Student: The target is a rhodanese-related sulfurtransferase from Allokutzneria: MTRVAANPAEPSAAAAHFRHLLSVETDPADLRADMEDGEGGFLVLDVRAPEHYAAGHIPGAISLPAKDITAETTRDLPRGDVLVTYCWGPGCNGADKGALKLAELGFTVKKLIGGFQTWRWDRHPVETGTDQERG

The starting minibinder is: SKRAEARAAYARLSRSEQKKYSNAPMRLHVEFADTMKKMGLSADEAADLLEDFLDENMEELLDYLKETSSNDDVYKKFKEAFEKYLAEQ

This is the structural model for those sequences.
């Protein structure tokens, strides 16, 4: 008896599922590569509490806690960009909650797989402090 | 390597244990941010120092998770270990 091989999806159903995942998620390696290449078209949103943002965040990220996402707090966010949400990591669903709220407001969104924990595990750079554009 | 060993040990944790683990490093980032800045560390250097601490002490830190039930008590142990680590730098 095998747990791993039990009840696999049909190939076409699996393909549809993974195509969907790739359309709503990105990972730290791709984000870091685009940042290094100077690629535009996205904006990273840190949906953690502001004190976590101040203690260390992904460079260029804007602080917008998931609980504070509303039509008013997002009115100046770029509709033409992909908004990329992140939280702490695997034990936190704040990035999913934030992405859902943004999608319901009509934004194009992706979640950063693994959050800040994975970003740091791969030793990608960080910034500290507050974003004065937000305050 | 210490980093490879730490990542393997983390991967063996249950999801519940991984969630419990996340609480303490998160709080260390917040509580010691000013301290590390006053030590003259850049943002990158401070983040790397904390990650080095976690990698180098992973077995001991996971033992704390096993021995205690509350996030506050686990954090207290992580904090004591990190304070000692900083004093050795």
């Amino acid at each position: 008896m095998t747990r791993v091989a039990a009840n696999p999806a049909e190939p076409s159903a699996a393909a549809a599922h993974f195509r969907h995942l790739l359309s709503v998620e990105t990972d730290p390696a791709d984000l870091r590569a685009d940042m290094e290449d100077g690629e535009g078209g996205f904006l990273v949103l840190d949906v953690r509490a502001p004190e976590h943002y101040a203690a260390g965040h992904i460079p260029g990220a804007i602080s917008l806690p998931a609980k504070d996402i509303t039509a008013e707090t997002t009115r100046d966010l770029p509709r033409g960009d992909v908004l990329v949400t992140y939280c702490w990591g695997p034990g936190c669903n704040g990035a999913d909650k934030g992405a859902l709220k943004l999608a319901e407001l009509g934004f194009t969104v992706k979640k950063l797989i693994g959050g800040f924990q994975t970003w740091r595990w791969d030793r990608h750079p960080v910034e500290t402090g507050t974003d004065q554009e937000r305050g | 390597s210490k980093r490879a060993e730490a990542r393997a040990a983390y991967a063996r944790l249950s999801r519940s244990e991984q969630k419990k683990y996340s609480n303490a490093p998160m709080r260390l980032h917040v509580e010691f941010a000013d301290t590390m800045k006053k030590m003259g560390l850049s943002a990158d250097e401070a983040a790397d120092l904390l990650e080095d601490f976690l990698d180098e002490n992973m077995e001991e830190l996971l033992d704390y998770l096993k021995e205690t039930s509350s996030n506050d008590d686990v954090y207290k142990k992580f904090k004591e270990a990190f304070e000692k680590y900083l004093a050795e730098q």

Where do they meet?

Tutor: Binder helix 1 lies against target Gln117 and Trp121, helix 2 covers target His52 and Trp88, and helix 3 follows target Arg120 and the loop from Arg123 to Thr128. Nothing here is measured in a lab; structures and outcomes are all computed. Each round mutates the best design so far, the template.

Student: Does H29Q outperform the starting design?

Tutor: No, they are predicted to perform alike, so the template stays. On helix 2, His29 rests against target Trp88. Glutamine touches target Ala55 instead, while binder Ala33 loses that contact.

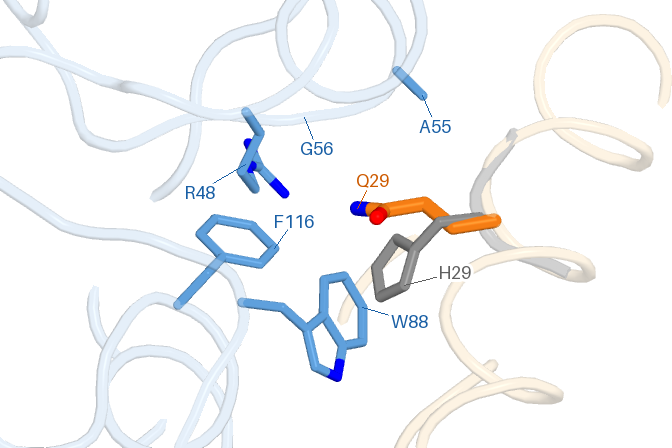
H29Q near target Ala55 and Trp88, with the old side chain gray, the new one orange and target residues blue. These views use one predicted model apiece and draw its polar contacts as dashes; a bond that most other predictions lack is treated as absent in the text.

Student: How does binding shift, if at all, with A43K?

Tutor: Sharply downward in the prediction, so alanine stays. On helix 3, it nestles against target Val126, Glu127 and Thr128. Lysine may be too long there, but the variant cannot be placed reliably enough to tell.

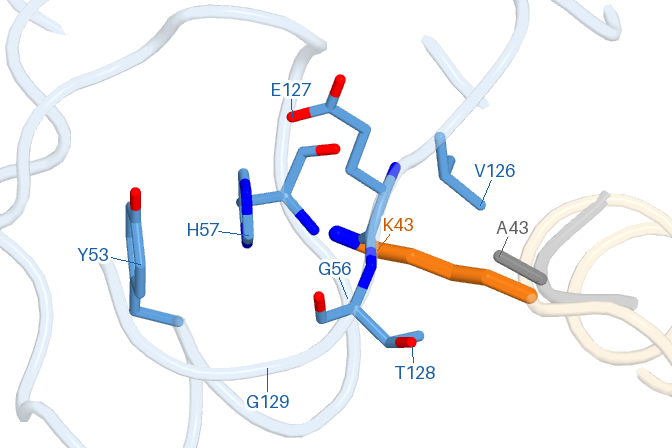
A43K, laid onto the template's pose, near target Val126, Glu127 and Thr128.

Student: With D44N, does the binder hold on any differently?

Tutor: Yes, it is predicted to hold on better, and becomes the template. Both helix 3 residues touch target Pro125 and hydrogen-bond to the backbone of target Val126, so the contacts leave the gain unexplained.

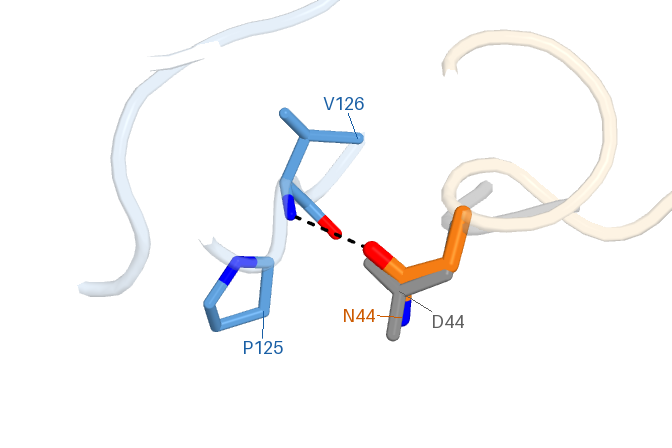
D44N beside target Pro125 and Val126.

Student: Would E51Q bind weaker or stronger?

Tutor: Stronger, by prediction, and it is carried forward. On helix 3, binder Glu51 touches target Arg120; glutamine also reaches target Trp121 and Arg123. Binder Asp55 gains a hydrogen bond to that tryptophan, while binder Arg7 loses one to its backbone. Which change matters is unclear.

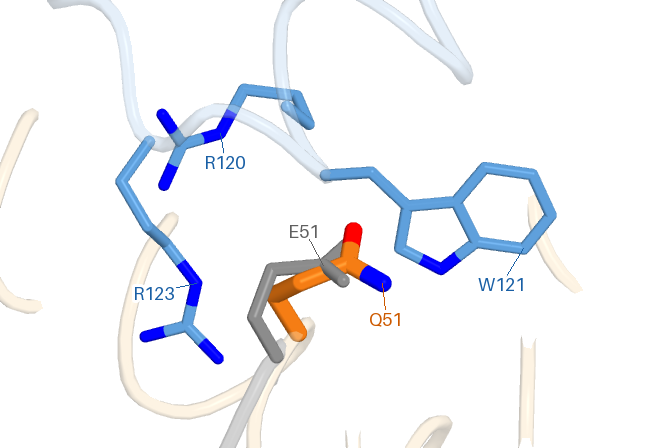
E51Q among target Arg120, Trp121 and Arg123.

Student: Does H29Q outperform this new template?

Tutor: No, their predicted binding is similar, and histidine stays. Glutamine again trades target Trp88 for Ala55, apparently an even exchange.

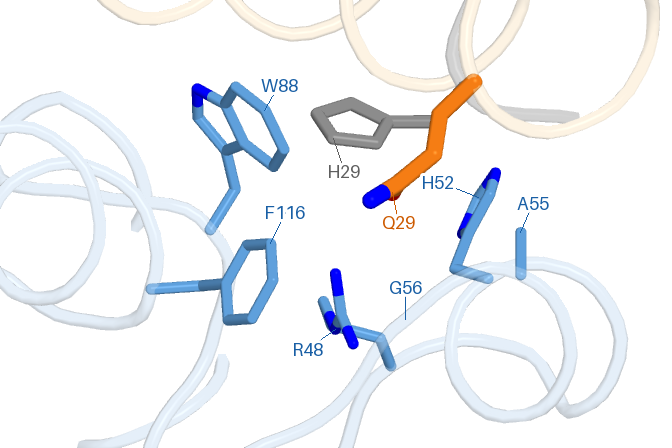
H29Q near target His52, Ala55 and Trp88.

Student: Which way, if any, does Y10E move binding?

Tutor: Far downward, as modelled, so it is dropped. On helix 1, Tyr10 lies against target Pro90, Gln117 and Trp121. Glutamate keeps the hydrogen bond to Gln117 and contact with Trp121 but loses the other packing, suggesting that the ring's broad surface matters.

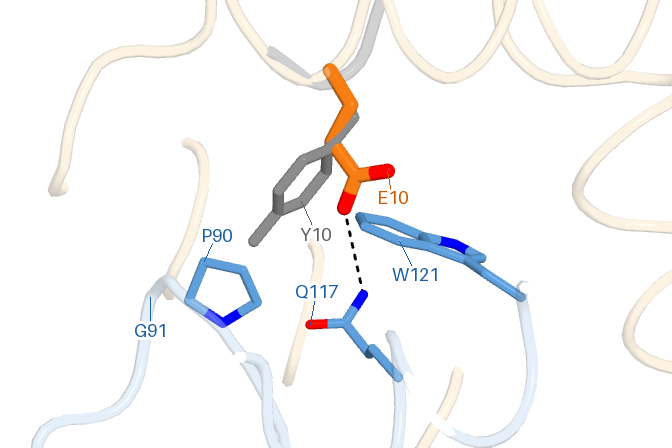
Y10E beside target Pro90, Gln117 and Trp121.

Student: Does swapping in Q51D change the hold?

Tutor: Not really, in the prediction, so Gln51 remains. Aspartate replaces glutamine's packing with a salt bridge to target Arg120, which may compensate. Removing negative charge therefore seems insufficient to explain the E51Q gain.

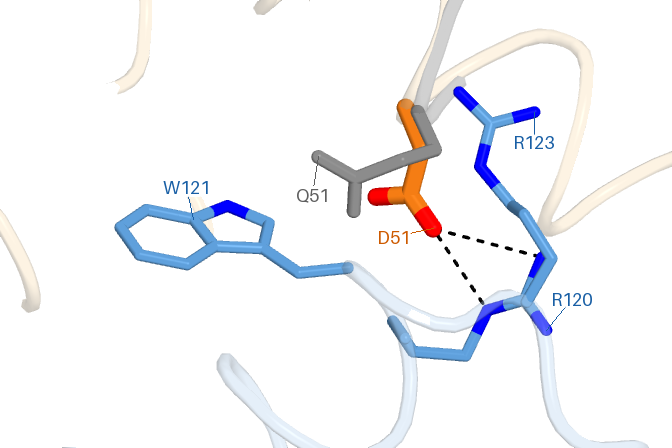
Q51D among target Arg120, Trp121 and Arg123.

Student: Is P25V weaker or stronger than the template?

Tutor: Stronger, the prediction says, and Val25 joins the template. Pro25 on helix 2 only grazes target Trp88, whereas valine packs against it. Covering that ring with a hydrophobic side chain plausibly helps, as might removing proline from a helix.

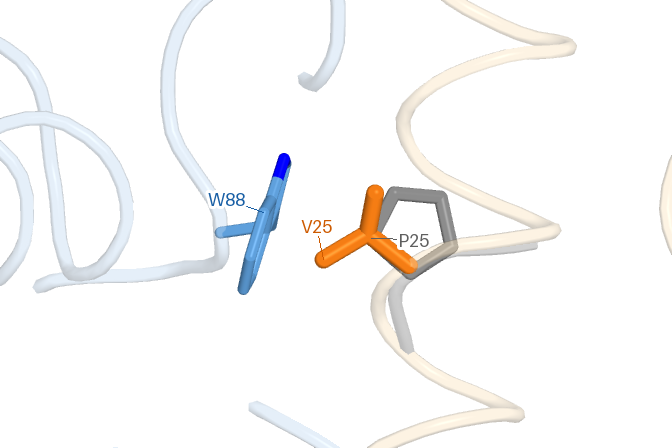
P25V beside target Trp88.

Student: Does Y10F do better than the template?

Tutor: No, they are computed to perform alike, and tyrosine stays. Phenylalanine loses the hydrogen bond that Tyr10 now makes to the backbone of target Pro90, yet still contacts target Pro90, Gln117 and Trp121. The hydroxyl appears dispensable.

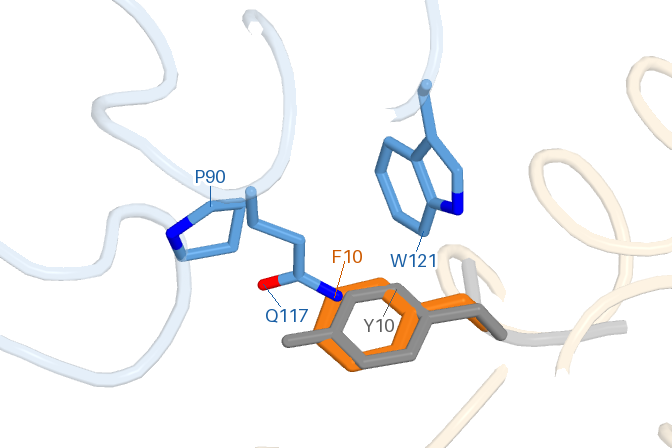
Y10F beside target Pro90, Gln117 and Trp121.

Student: Is there any shift with D48N?

Tutor: Essentially none is predicted, so Asp48 stays on helix 3. Its salt bridge to target Arg120 becomes a hydrogen bond, suggesting that a neutral polar partner suffices.

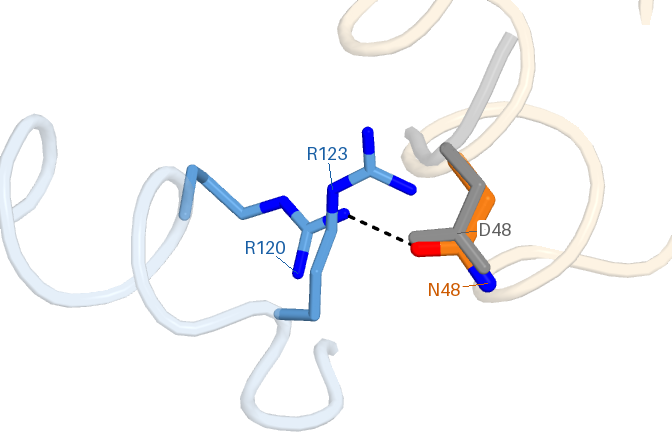
D48N near target Arg120 and Arg123.

Student: Does M26E alter the binder's grip?

Tutor: Not really; the modelled grip is as before, and methionine stays. Both helix 2 residues lie against target His52 and Trp88, so this patch seems to tolerate a charge.

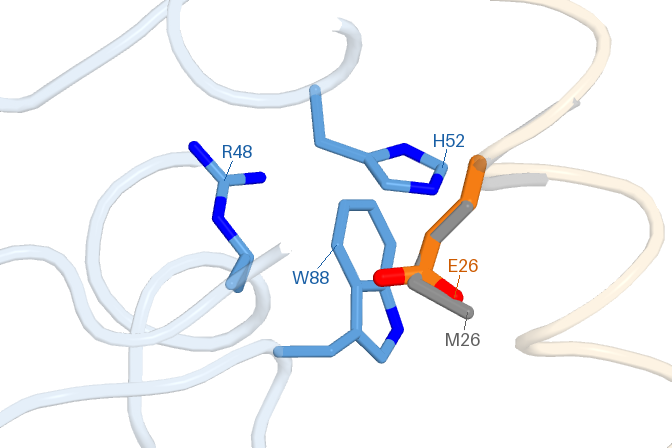
M26E near target Arg48, His52 and Trp88.

Student: Would S22K weaken binding or strengthen it?

Tutor: It is expected to weaken it, so serine remains. On helix 2, Ser22 both touches and hydrogen-bonds to target Trp88. Lysine keeps only the packing, and binder Tyr10 slips off target Pro90. A small polar residue probably fits better.

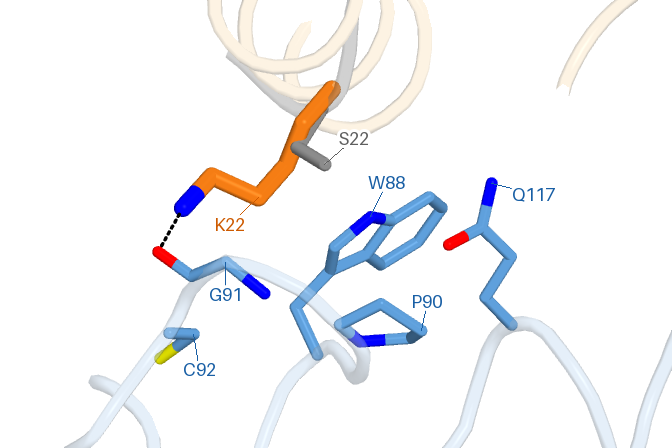
S22K near target Trp88, Pro90 and Gln117.

Student: Does Y10R outperform the template?

Tutor: No, it is predicted to underperform and is discarded. Arginine keeps contact with target Trp121 but loses Pro90 and Gln117, and binder Arg7 stops packing against that tryptophan. Neither charged replacement seems to match the ring.

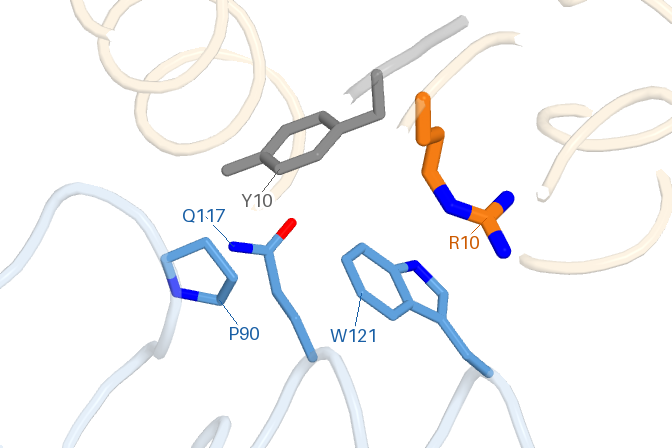
Y10R beside target Pro90, Gln117 and Trp121.

Student: How does binding respond to Q51S?

Tutor: Predicted binding stays about level, and Gln51 remains. Serine hydrogen-bonds to target Arg120 and touches Arg123 without reaching Trp121, so glutamine's wider packing appears optional.

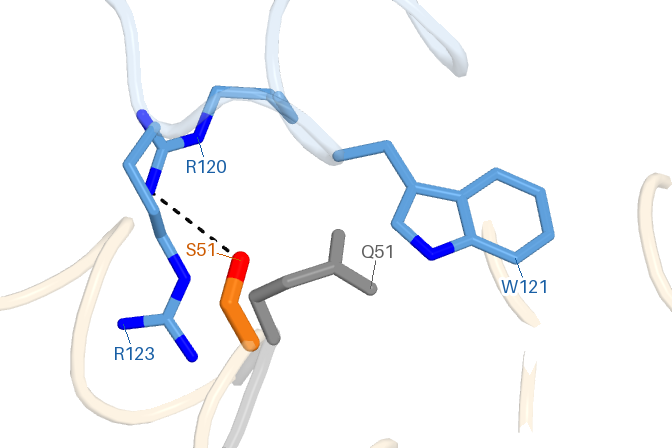
Q51S among target Arg120, Trp121 and Arg123.

Student: With V30I, A43L and A47L together, is the hold different?

Tutor: Yes, it is predicted to loosen greatly, and none is kept. On helix 2, residue 30 moves from target Glu51 and His52 to Ala55. On helix 3, Leu43 touches more of the target loop, but Leu47 loses alanine's packing and backbone hydrogen bond with target Arg120. Added bulk may displace the helices, though no single mutation can be blamed.

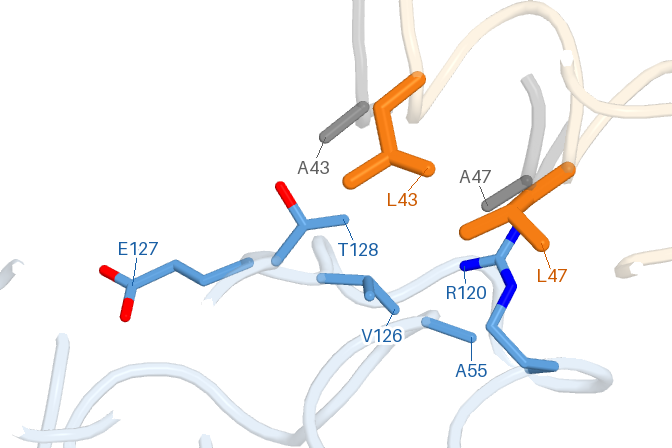
A43L and A47L near target Arg120, Val126, Glu127 and Thr128.

Student: Would Y10W, A47L and Q51K together bind weaker or stronger?

Tutor: Far weaker, by prediction, so the template stands. The original residues contact target Pro90, Arg120 and Trp121, among others. The variant has no dependable placement, so contacts cannot explain the loss or apportion it.

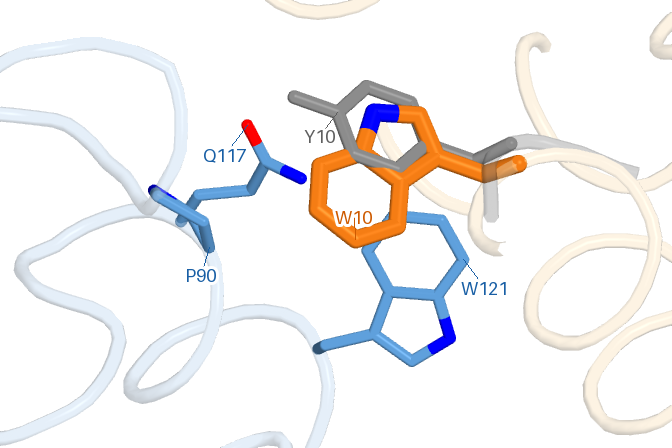
Y10W with target Pro90, Gln117 and Trp121.

Student: Does A43S beat the template?

Tutor: No, they come out alike in the prediction, and alanine stays. Serine keeps the contact with target Thr128 and adds a hydrogen bond to it. Beside the lysine result, this suggests that small size matters here.

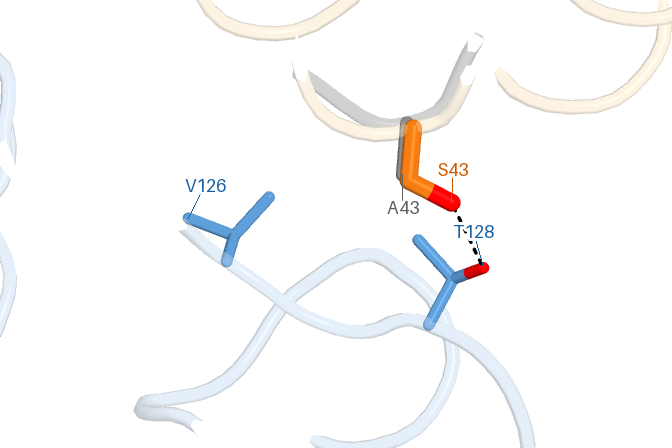
A43S beside target Val126 and Thr128.

Student: How does binding shift with R3E, M26E and A47R?

Tutor: Upward, as computed, and all three enter the template. On helix 1, Arg3 sits near target Arg123, a like charge; Glu3 removes that pairing and merely brushes target Trp121. Glu26 now adds a salt bridge to target Arg48 and a hydrogen bond to target His52. Arg47 keeps alanine's packing with target Arg120 and Val126, and hydrogen-bonds to the backbones of target Arg123 and His124. M26E alone changes little, and the gain cannot be assigned to any one mutation.

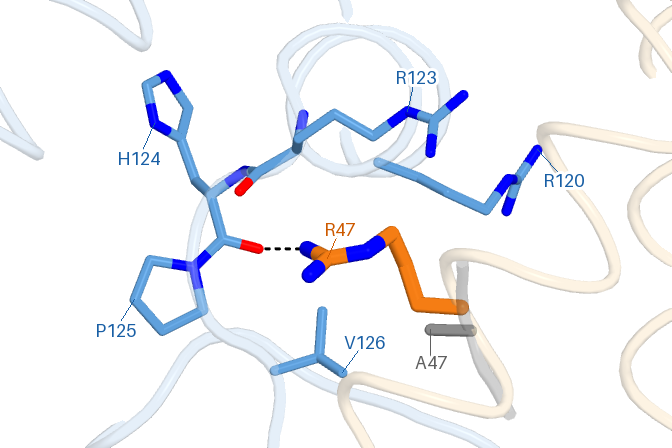
A47R near target Arg120, Arg123, His124 and Val126.

Student: If we swap in R7G, K19H and R47H, does the hold change?

Tutor: Yes, the predicted hold is much poorer, so all are dropped. On helix 1, Gly7 gives up arginine's salt bridge to target Asp122 and nearly all contact with target Trp121. On helix 2, His19 scarcely reaches target Gly91, where lysine rests. His47 trades the loop's backbone hydrogen bonds for one to target Ala55. Any of these could contribute.

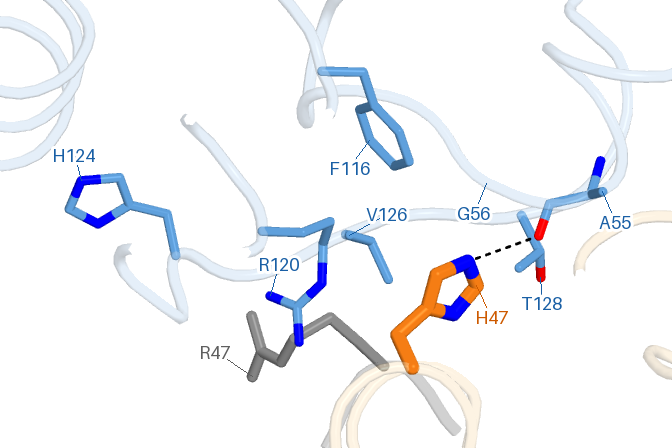
R47H near target Ala55, Phe116, Arg120 and Val126.

Student: Which design is best overall?

Tutor: The one carrying R3E, P25V, M26E, D44N, A47R and E51Q, predicted to bind far better than the start: SKEAEARAAYARLSRSEQKKYSNAVERLHVEFADTMKKMGLSANEARDLLQDFLDENMEELLDYLKETSSNDDVYKKFKEAFEKYLAEQ

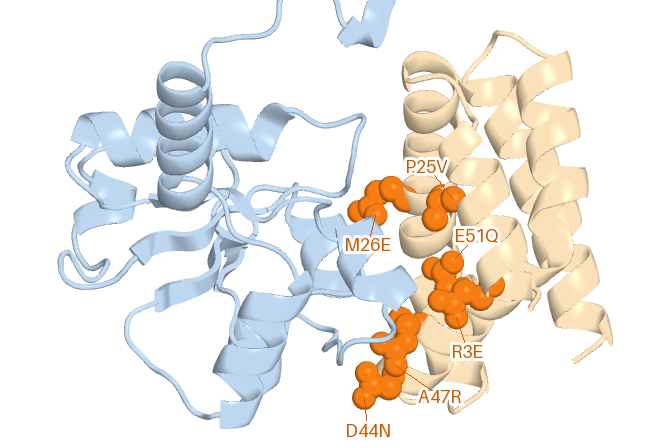
The final complex, with the target pale blue, the binder pale orange and side chains that differ from the start as orange spheres.

Student: What does this target want from a binder?

Tutor: On helix 1, the predictions favor tyrosine or phenylalanine at position 10, against target Trp121. Binder Arg7 bridges to target Asp122, though its own contribution is never isolated. On helix 2, they favor small polar Ser22 and hydrophobic Val25 near target Trp88.

On helix 3, they favor alanine or serine at 43 and asparagine at 44, with polar residues facing the target's arginines: aspartate or asparagine at 48, and glutamine, aspartate or serine at 51. Binder Arg47, reaching the target loop's backbone, is favored together with Glu3 and Glu26.

They disfavor glutamate or arginine at binder position 10, lysine at 22 or 43, and added hydrophobic bulk at 30, 43 and 47 together.